The target is RecX from a Bacillota bacterium, a member of a protein family known for regulating the recombinase RecA. The binding site lies mostly along a helix that presents aliphatic, aromatic and charged side chains, with nearby loops and helices forming its edges. The binder is a nanobody of 121 residues.

Target sequence: MTRKQNQKNQKPNNPKERAVRLLSYRNYTSAELRERLEREDYSLDEIESAIGWLEEIGYLNDQTTAELWVDHRNRFRPTGIYGLKRELEQKGVDAEIIDAVINTPEEDYDLALKLAKTRLERLKNLPTQKQYQRTAGLLQRRGFSWDVINKVLGSLFNSSLDTDL

Starting nanobody: QVQLVETGGGSVQAGDSLTLSCAASERFFNAKELGWYRQVPGKEREPVAALNFLLAVINYADSVEGRFTISRDNAKNTMYLRMSSLKPEDTAVYYCAAIRYRGGKISKIYWGQGTQVTVSS

Residues are numbered sequentially along each chain, not by an antibody scheme. All structures and changes in binding described here are computed, and none is measured.

In the starting complex, the binder's CDR2 lies across target Leu68, Trp69 and His72, and its Leu54 forms a backbone hydrogen bond with target Asn27. Binder Glu33, Tyr37 and Tyr101 make polar contacts with target Arg75. From the framework, Pro47 rests on target Phe76 and Asp62 pairs with target Arg142. Each design is made from the baseline, the best binder so far, and compared with it.

The first design carries Ile99Trp and Gly104Phe, both in CDR3, and in comparison to the baseline shows a predicted loss of affinity. Both original residues only graze the target. The new tryptophan reaches target Phe76, and the phenylalanine lies against target Asn27, Thr64 and Leu68. Other contacts shift, however, and binder Tyr101 loses its hydrogen bond to target Asp71 while binder Ile106 leaves target Arg75. The added bulk may displace as much as it contributes.

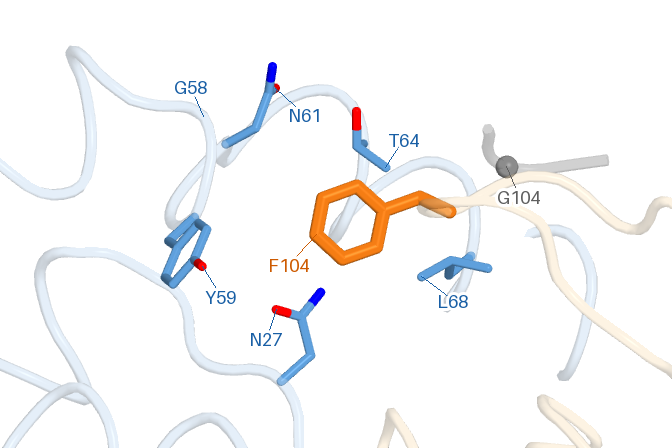
Gly104Phe near target Asn27, Thr64 and Leu68, with the old binder laid onto the new pose; in the close-ups the old side chain is gray, the new one orange and the target's residues blue. Only one of the repeated predictions is pictured each time, with dashes for its possible hydrogen bonds; some don't hold up in repeat predictions, and the text doesn't count them.

In this model, Glu33Phe with Ile99Leu appears to leave the binder much worse at binding the target. No reliable pose emerges. In the baseline, Glu33 of CDR1 forms a salt bridge with target Arg75, which a phenyl ring cannot reproduce. The lost charge is a likelier cause than the mild change at binder position 99, though the two are not separated.

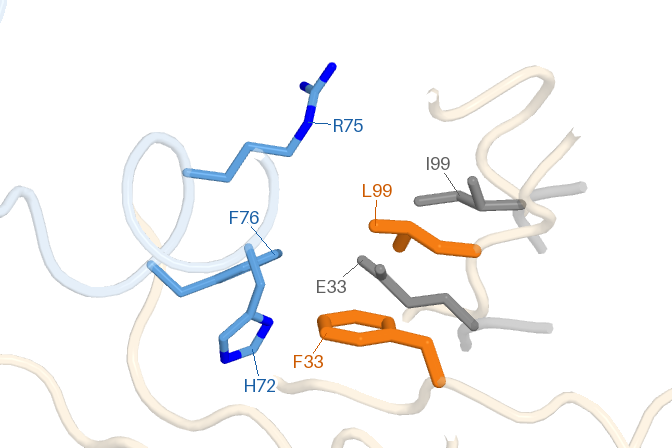
Glu33Phe and Ile99Leu with target His72, Arg75 and Phe76.

Tyr101Arg with Arg102Ser, compared with the baseline, is predicted to reduce affinity, and the complex cannot be placed with confidence. Binder Tyr101 normally covers target Leu68 and hydrogen bonds to target Asp71 and Arg75, whereas binder Arg102 has no lasting contact. An arginine at 101 could pair with the aspartate, but it gives up the ring and brings positive charge close to target Arg75.

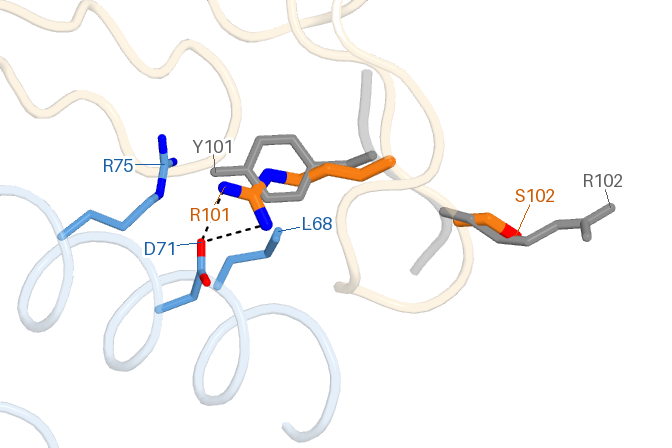
Tyr101Arg and Arg102Ser with target Leu68, Asp71 and Arg75.

Against the baseline, the binder carrying Ala56Tyr and Tyr101Phe shows essentially no change in computed affinity. The tyrosine at CDR2 position 56 leans on target Arg26, as the alanine does. Binder Phe101 keeps the contact with target Leu68 but lacks the hydroxyl for hydrogen bonding. Unless the mutations offset each other, the ring matters more than its hydroxyl. Neither is kept from this design.

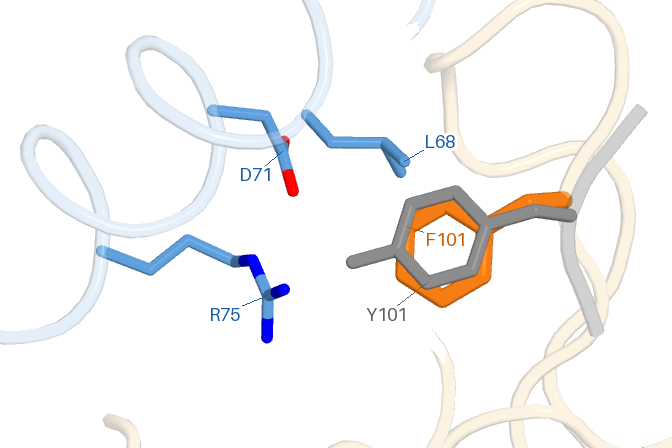
Tyr101Phe beside target Leu68, Asp71 and Arg75.

Leu55Ser together with Tyr101Thr appears, in the model, to make the binder far worse at binding, and its position on the target becomes uncertain. Binder Leu55 ordinarily sits against target Leu68, Trp69 and His72. Small polar side chains at 55 and 101 probably leave this largely nonpolar surface poorly covered, with CDR2 and CDR3 both withdrawing from target Leu68.

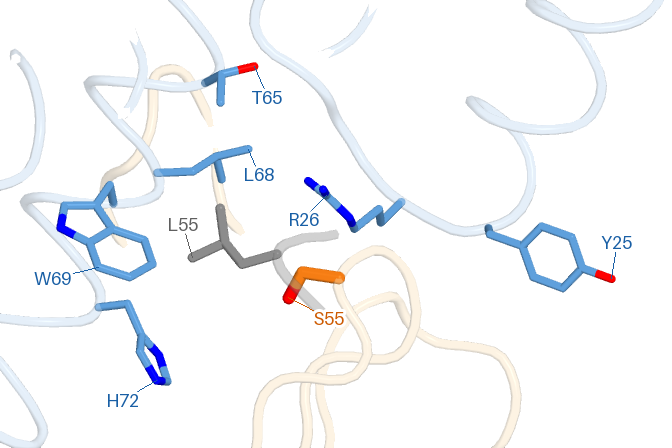
Leu55Ser, laid onto the earlier design's pose, near target Leu68, Trp69 and His72.

The CDR2 mutations Asn52His and Ala56Gly are predicted to enhance affinity greatly over the baseline. Binder Asn52 only brushes target His72, whereas the new imidazole packs against it. Gly56 mostly gives up the contact with target Arg26, and binder Tyr101 loses its bond to target Asp71. Closer packing at 52 may help, as may the backbone freedom of glycine, but neither is tested alone. This design becomes the baseline.

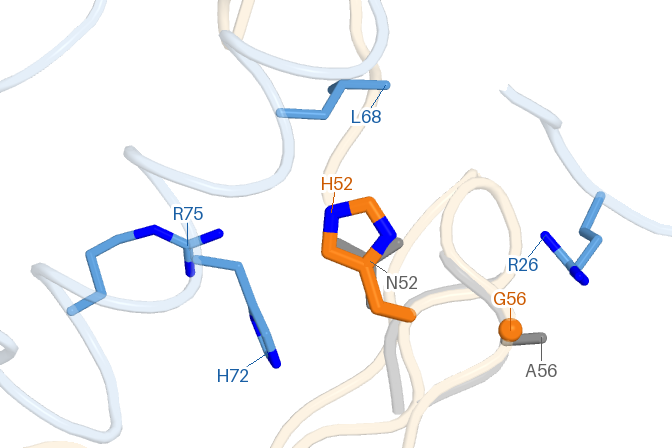
Asn52His and Ala56Gly with target Arg26, Leu68, His72 and Arg75.

Relative to this baseline, the binder carrying His52Ser and Gly104Trp shows a large predicted loss of affinity, with no dependable pose. Serine is probably too short to replace the histidine against target His72. Binder Gly104 passes just over target Thr64, Glu67 and Leu68, where an indole may be hard to accommodate.

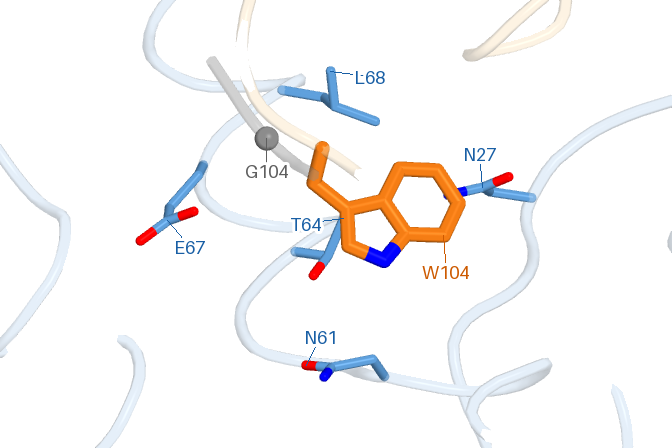
Gly104Trp, laid onto the earlier design's pose, near target Thr64, Glu67 and Leu68.

In the model, Tyr101Phe with Ile109Thr appears to leave the binder better at binding. Binder Phe101 stays on target Leu68 and gives up the hydrogen bond to target Arg75, while CDR3 position 109 makes no stable contact before or after. The backbone of binder Gly104 now hydrogen bonds to target Glu67, although some packing is lost, including that of binder His52 on target His72. Since Tyr101Phe is part of a neutral pair earlier, the gain cannot be assigned to it alone; CDR3 may simply settle differently. Both mutations are carried forward.

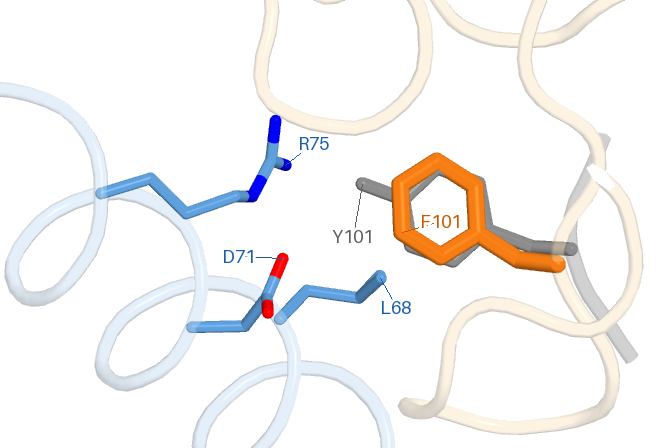
Tyr101Phe with target Leu68, Asp71 and Arg75.

Lys32Gln in CDR1 and Arg100Phe in CDR3, compared with the baseline, are predicted to enhance affinity. Neither position touches the target consistently, and the binder loses a hydrogen bond from Asn59 to target His72 and a salt bridge from Asp62 to target Arg77. The contacts therefore do not explain the gain. One possibility is that shedding positive charge suits an arginine-rich site. This design is the new baseline.

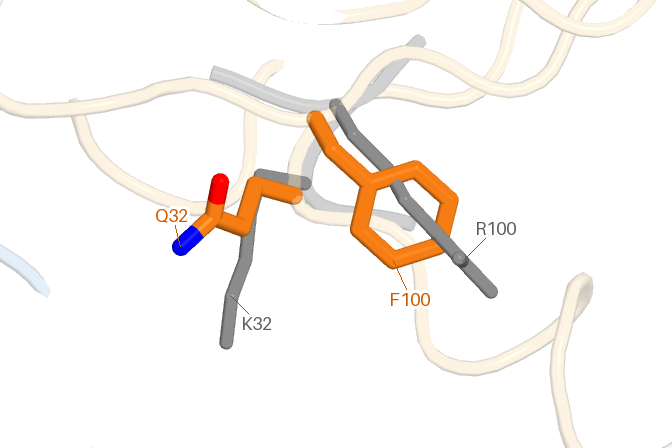
Lys32Gln and Arg100Phe, with no target residue close enough to be drawn.

In comparison to the baseline, the binder carrying Val57Glu and Asn59His in CDR2 shows a loss of predicted affinity. Glu57 presses on target Trp69, which the valine only skims, and His59 adds target His72 to the existing contact with target Phe76. Contact increases, but the carboxylate has no evident charged partner, and removing its water beside an indole may cost more than the packing returns.

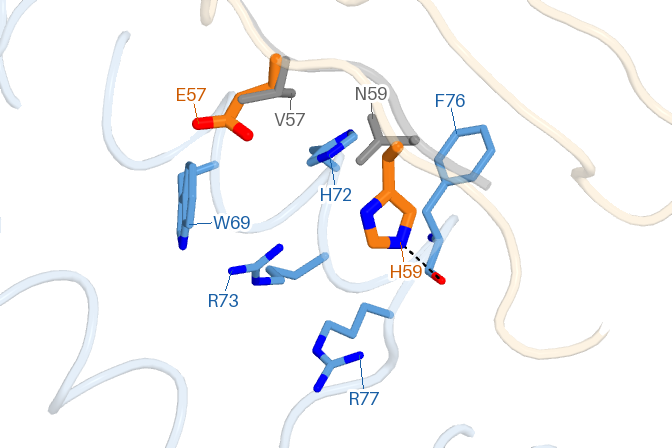
Val57Glu and Asn59His with target Trp69, His72 and Phe76.

Leu55Asn with Phe101Leu appears in this model to weaken binding severely, and no convincing complex is found. Asparagine is close to leucine in size, but puts a polar amide against target Leu68 and Trp69. Leucine at binder position 101 remains hydrophobic yet lacks the flat ring that covers target Leu68. Either could undermine the patch.

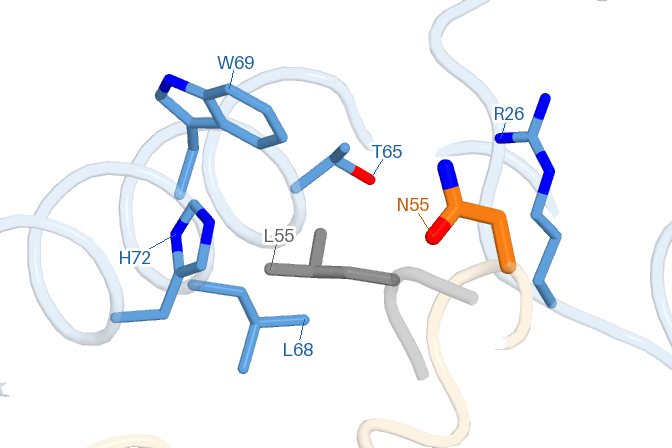
Leu55Asn, laid onto the earlier design's pose, near target Leu68, Trp69 and His72.

Leu54Ile and Gly103Thr, set against the baseline, are predicted to reduce affinity sharply. Binder Ile54 retains the backbone bond to target Asn27 and the contact with target Leu68, and Thr103, like the glycine, scarcely meets the target. Polar contacts appear elsewhere, but binder Gly104 loses its bond to target Glu67. A branched residue next door may restrict the CDR3 conformation that allows this bond.

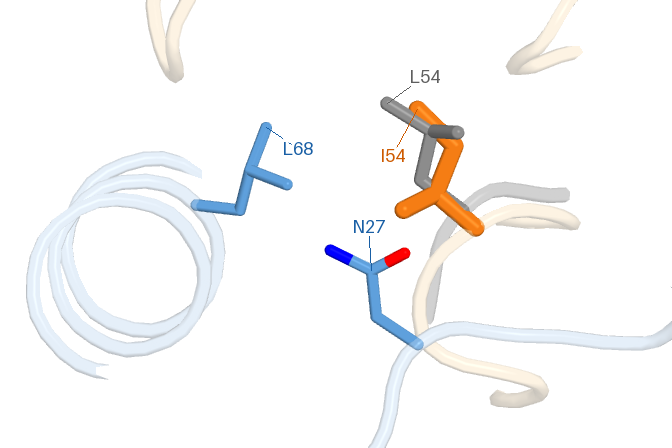
Leu54Ile beside target Asn27 and Leu68.

Compared with the baseline, the binder carrying His52Asn and Gly104Ala shows a large drop in computed affinity. The restored asparagine packs on target His72, which the histidine by now only grazes, so packing alone does not account for any preference at binder position 52. Ala104 touches target Glu67 and Leu68 but lacks the glycine's backbone hydrogen bond, suggesting that even a methyl group alters how the loop lies.

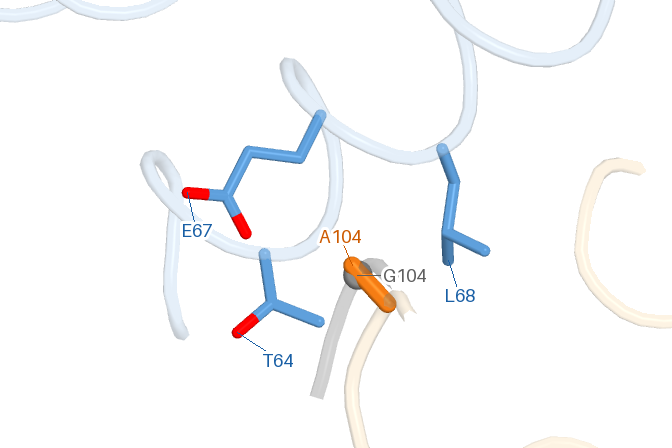
Gly104Ala with target Thr64, Glu67 and Leu68.

In this model, Phe53Trp with Gly103Ser appears to leave the binder far worse at binding, without a trustworthy pose. Binder Phe53, in CDR2, only lightly meets target Tyr25 and Arg26, and binder Gly103 is similarly peripheral. Their contacts give little reason for so large an effect; both residues may instead help to shape their loops.

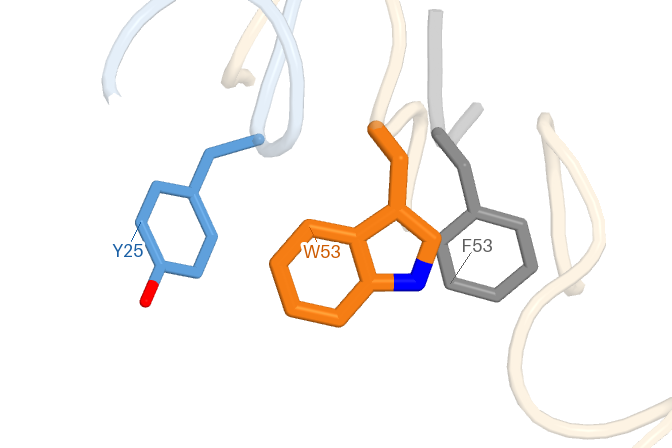
Phe53Trp near target Tyr25.

Phe53Leu and Leu55Ile are predicted to reduce affinity steeply from the baseline. Each new side chain meets the same target residues as its predecessor, and binder His52 and Val57 even gain packing. The contacts leave the loss unexplained. The exact shape of the leucine at 55, or of the ring at 53, may matter beyond hydrophobicity.

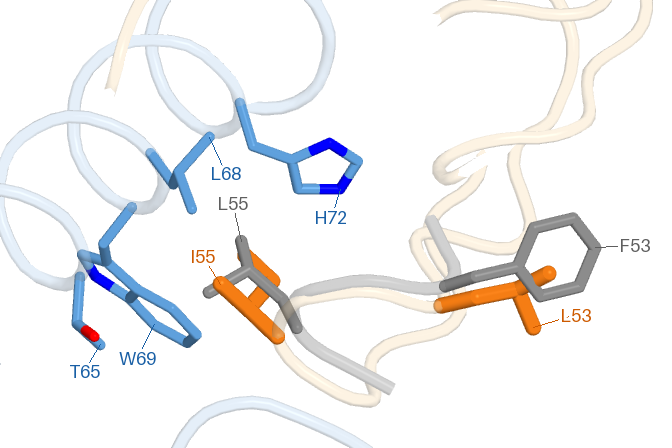
Phe53Leu and Leu55Ile with target Thr65, Leu68, Trp69 and His72.

Beside the baseline, the binder carrying Phe53Ile and Leu55Gln shows a large predicted loss of affinity, and its pose is unresolved. Glutamine would bring an amide to the surface of target Leu68, Trp69 and His72, and binder position 53 again loses its ring. The result fits the other substitutions at both positions without distinguishing between them.

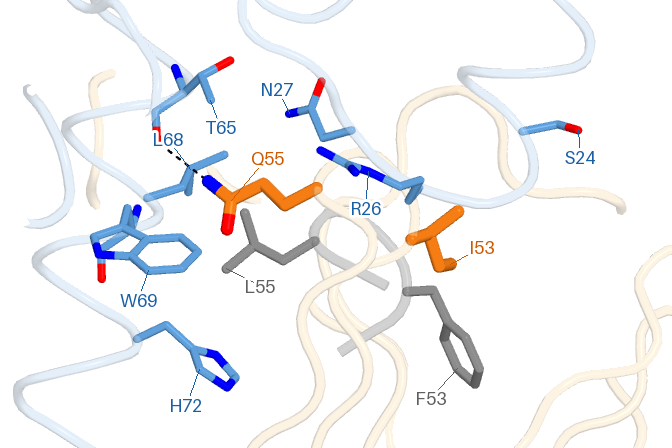
Phe53Ile and Leu55Gln with target Arg26, Leu68, Trp69 and His72.

Glu33Asp with Gly104Ala appears, by the model, to leave the binder much worse at binding, and no firm pose results. Aspartate keeps the charge but is a methylene shorter, so it may not reach target Arg75. Ala104 also features in an earlier large loss, however, so a need for glutamate's length is unproven.

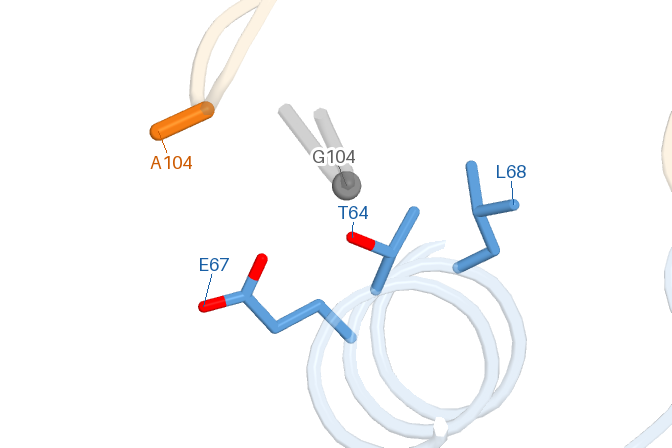
Gly104Ala, laid onto the earlier design's pose, near target Thr64, Glu67 and Leu68.

Leu54Tyr and Gly104Ala, compared with the baseline, are predicted to reduce affinity greatly. Binder Tyr54 preserves the backbone bond to target Asn27 and packs on both that residue and target Leu68. Ala104 again touches target Glu67 without the hydrogen bond. Packing gained elsewhere does not compensate, and the recurring alanine is the likelier, though unisolated, cause.

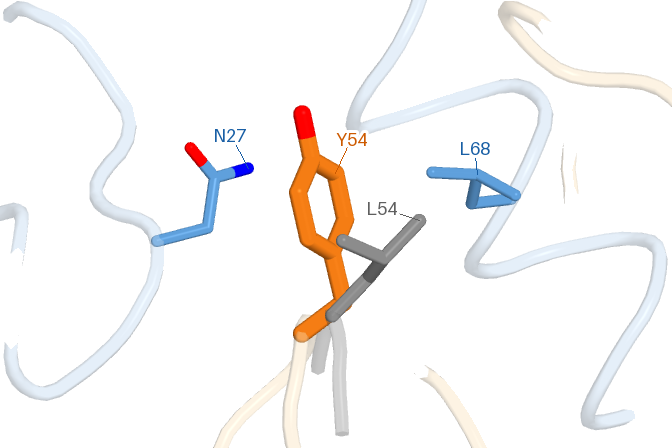
Leu54Tyr beside target Asn27 and Leu68.

The best design overall carries Lys32Gln, Asn52His, Ala56Gly, Arg100Phe, Tyr101Phe and Ile109Thr. It is predicted to bind far better than the starting nanobody, through a confidently modelled interface.

Final nanobody: QVQLVETGGGSVQAGDSLTLSCAASERFFNAQELGWYRQVPGKEREPVAALHFLLGVINYADSVEGRFTISRDNAKNTMYLRMSSLKPEDTAVYYCAAIFFRGGKISKTYWGQGTQVTVSS

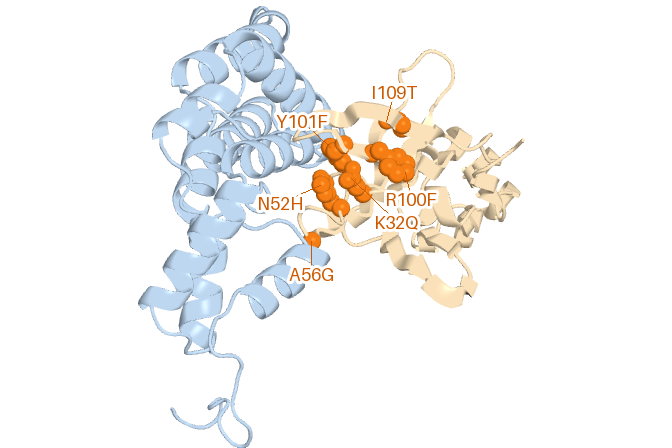
The whole final complex, with the target pale blue, the binder pale orange and the side chains that differ from the start as orange spheres.

The predictions favor a binder that covers target Leu68, Trp69 and His72 with closely fitting nonpolar groups: leucines at 54 and 55 and an aromatic ring at 101, which needs no hydroxyl. Target Arg75 is met by the charge of binder Glu33, a hydrogen bond from Tyr37 and packing from Ile106. Binder Pro47, Ala50 and Asn59 surround target Phe76, and binder Asp62 engages target Arg122 and Arg142, although these binder positions go mostly untested. Backbone hydrogen bonds run from binder Leu54 to target Asn27 and from binder Gly104 to target Glu67.

Because mutations come in pairs, the preferences at single positions are inferences. Within that limit, the predictions favor His52 with Gly56 in the binder, retention of Phe53 and the glycines at 103 and 104, and neutral residues at 32 and 100. They disfavor polar or reshaped side chains at 55, loss of the ring at 101, replacement of Glu33, and bulk at the tip of CDR3, even where that bulk makes new contact with the target.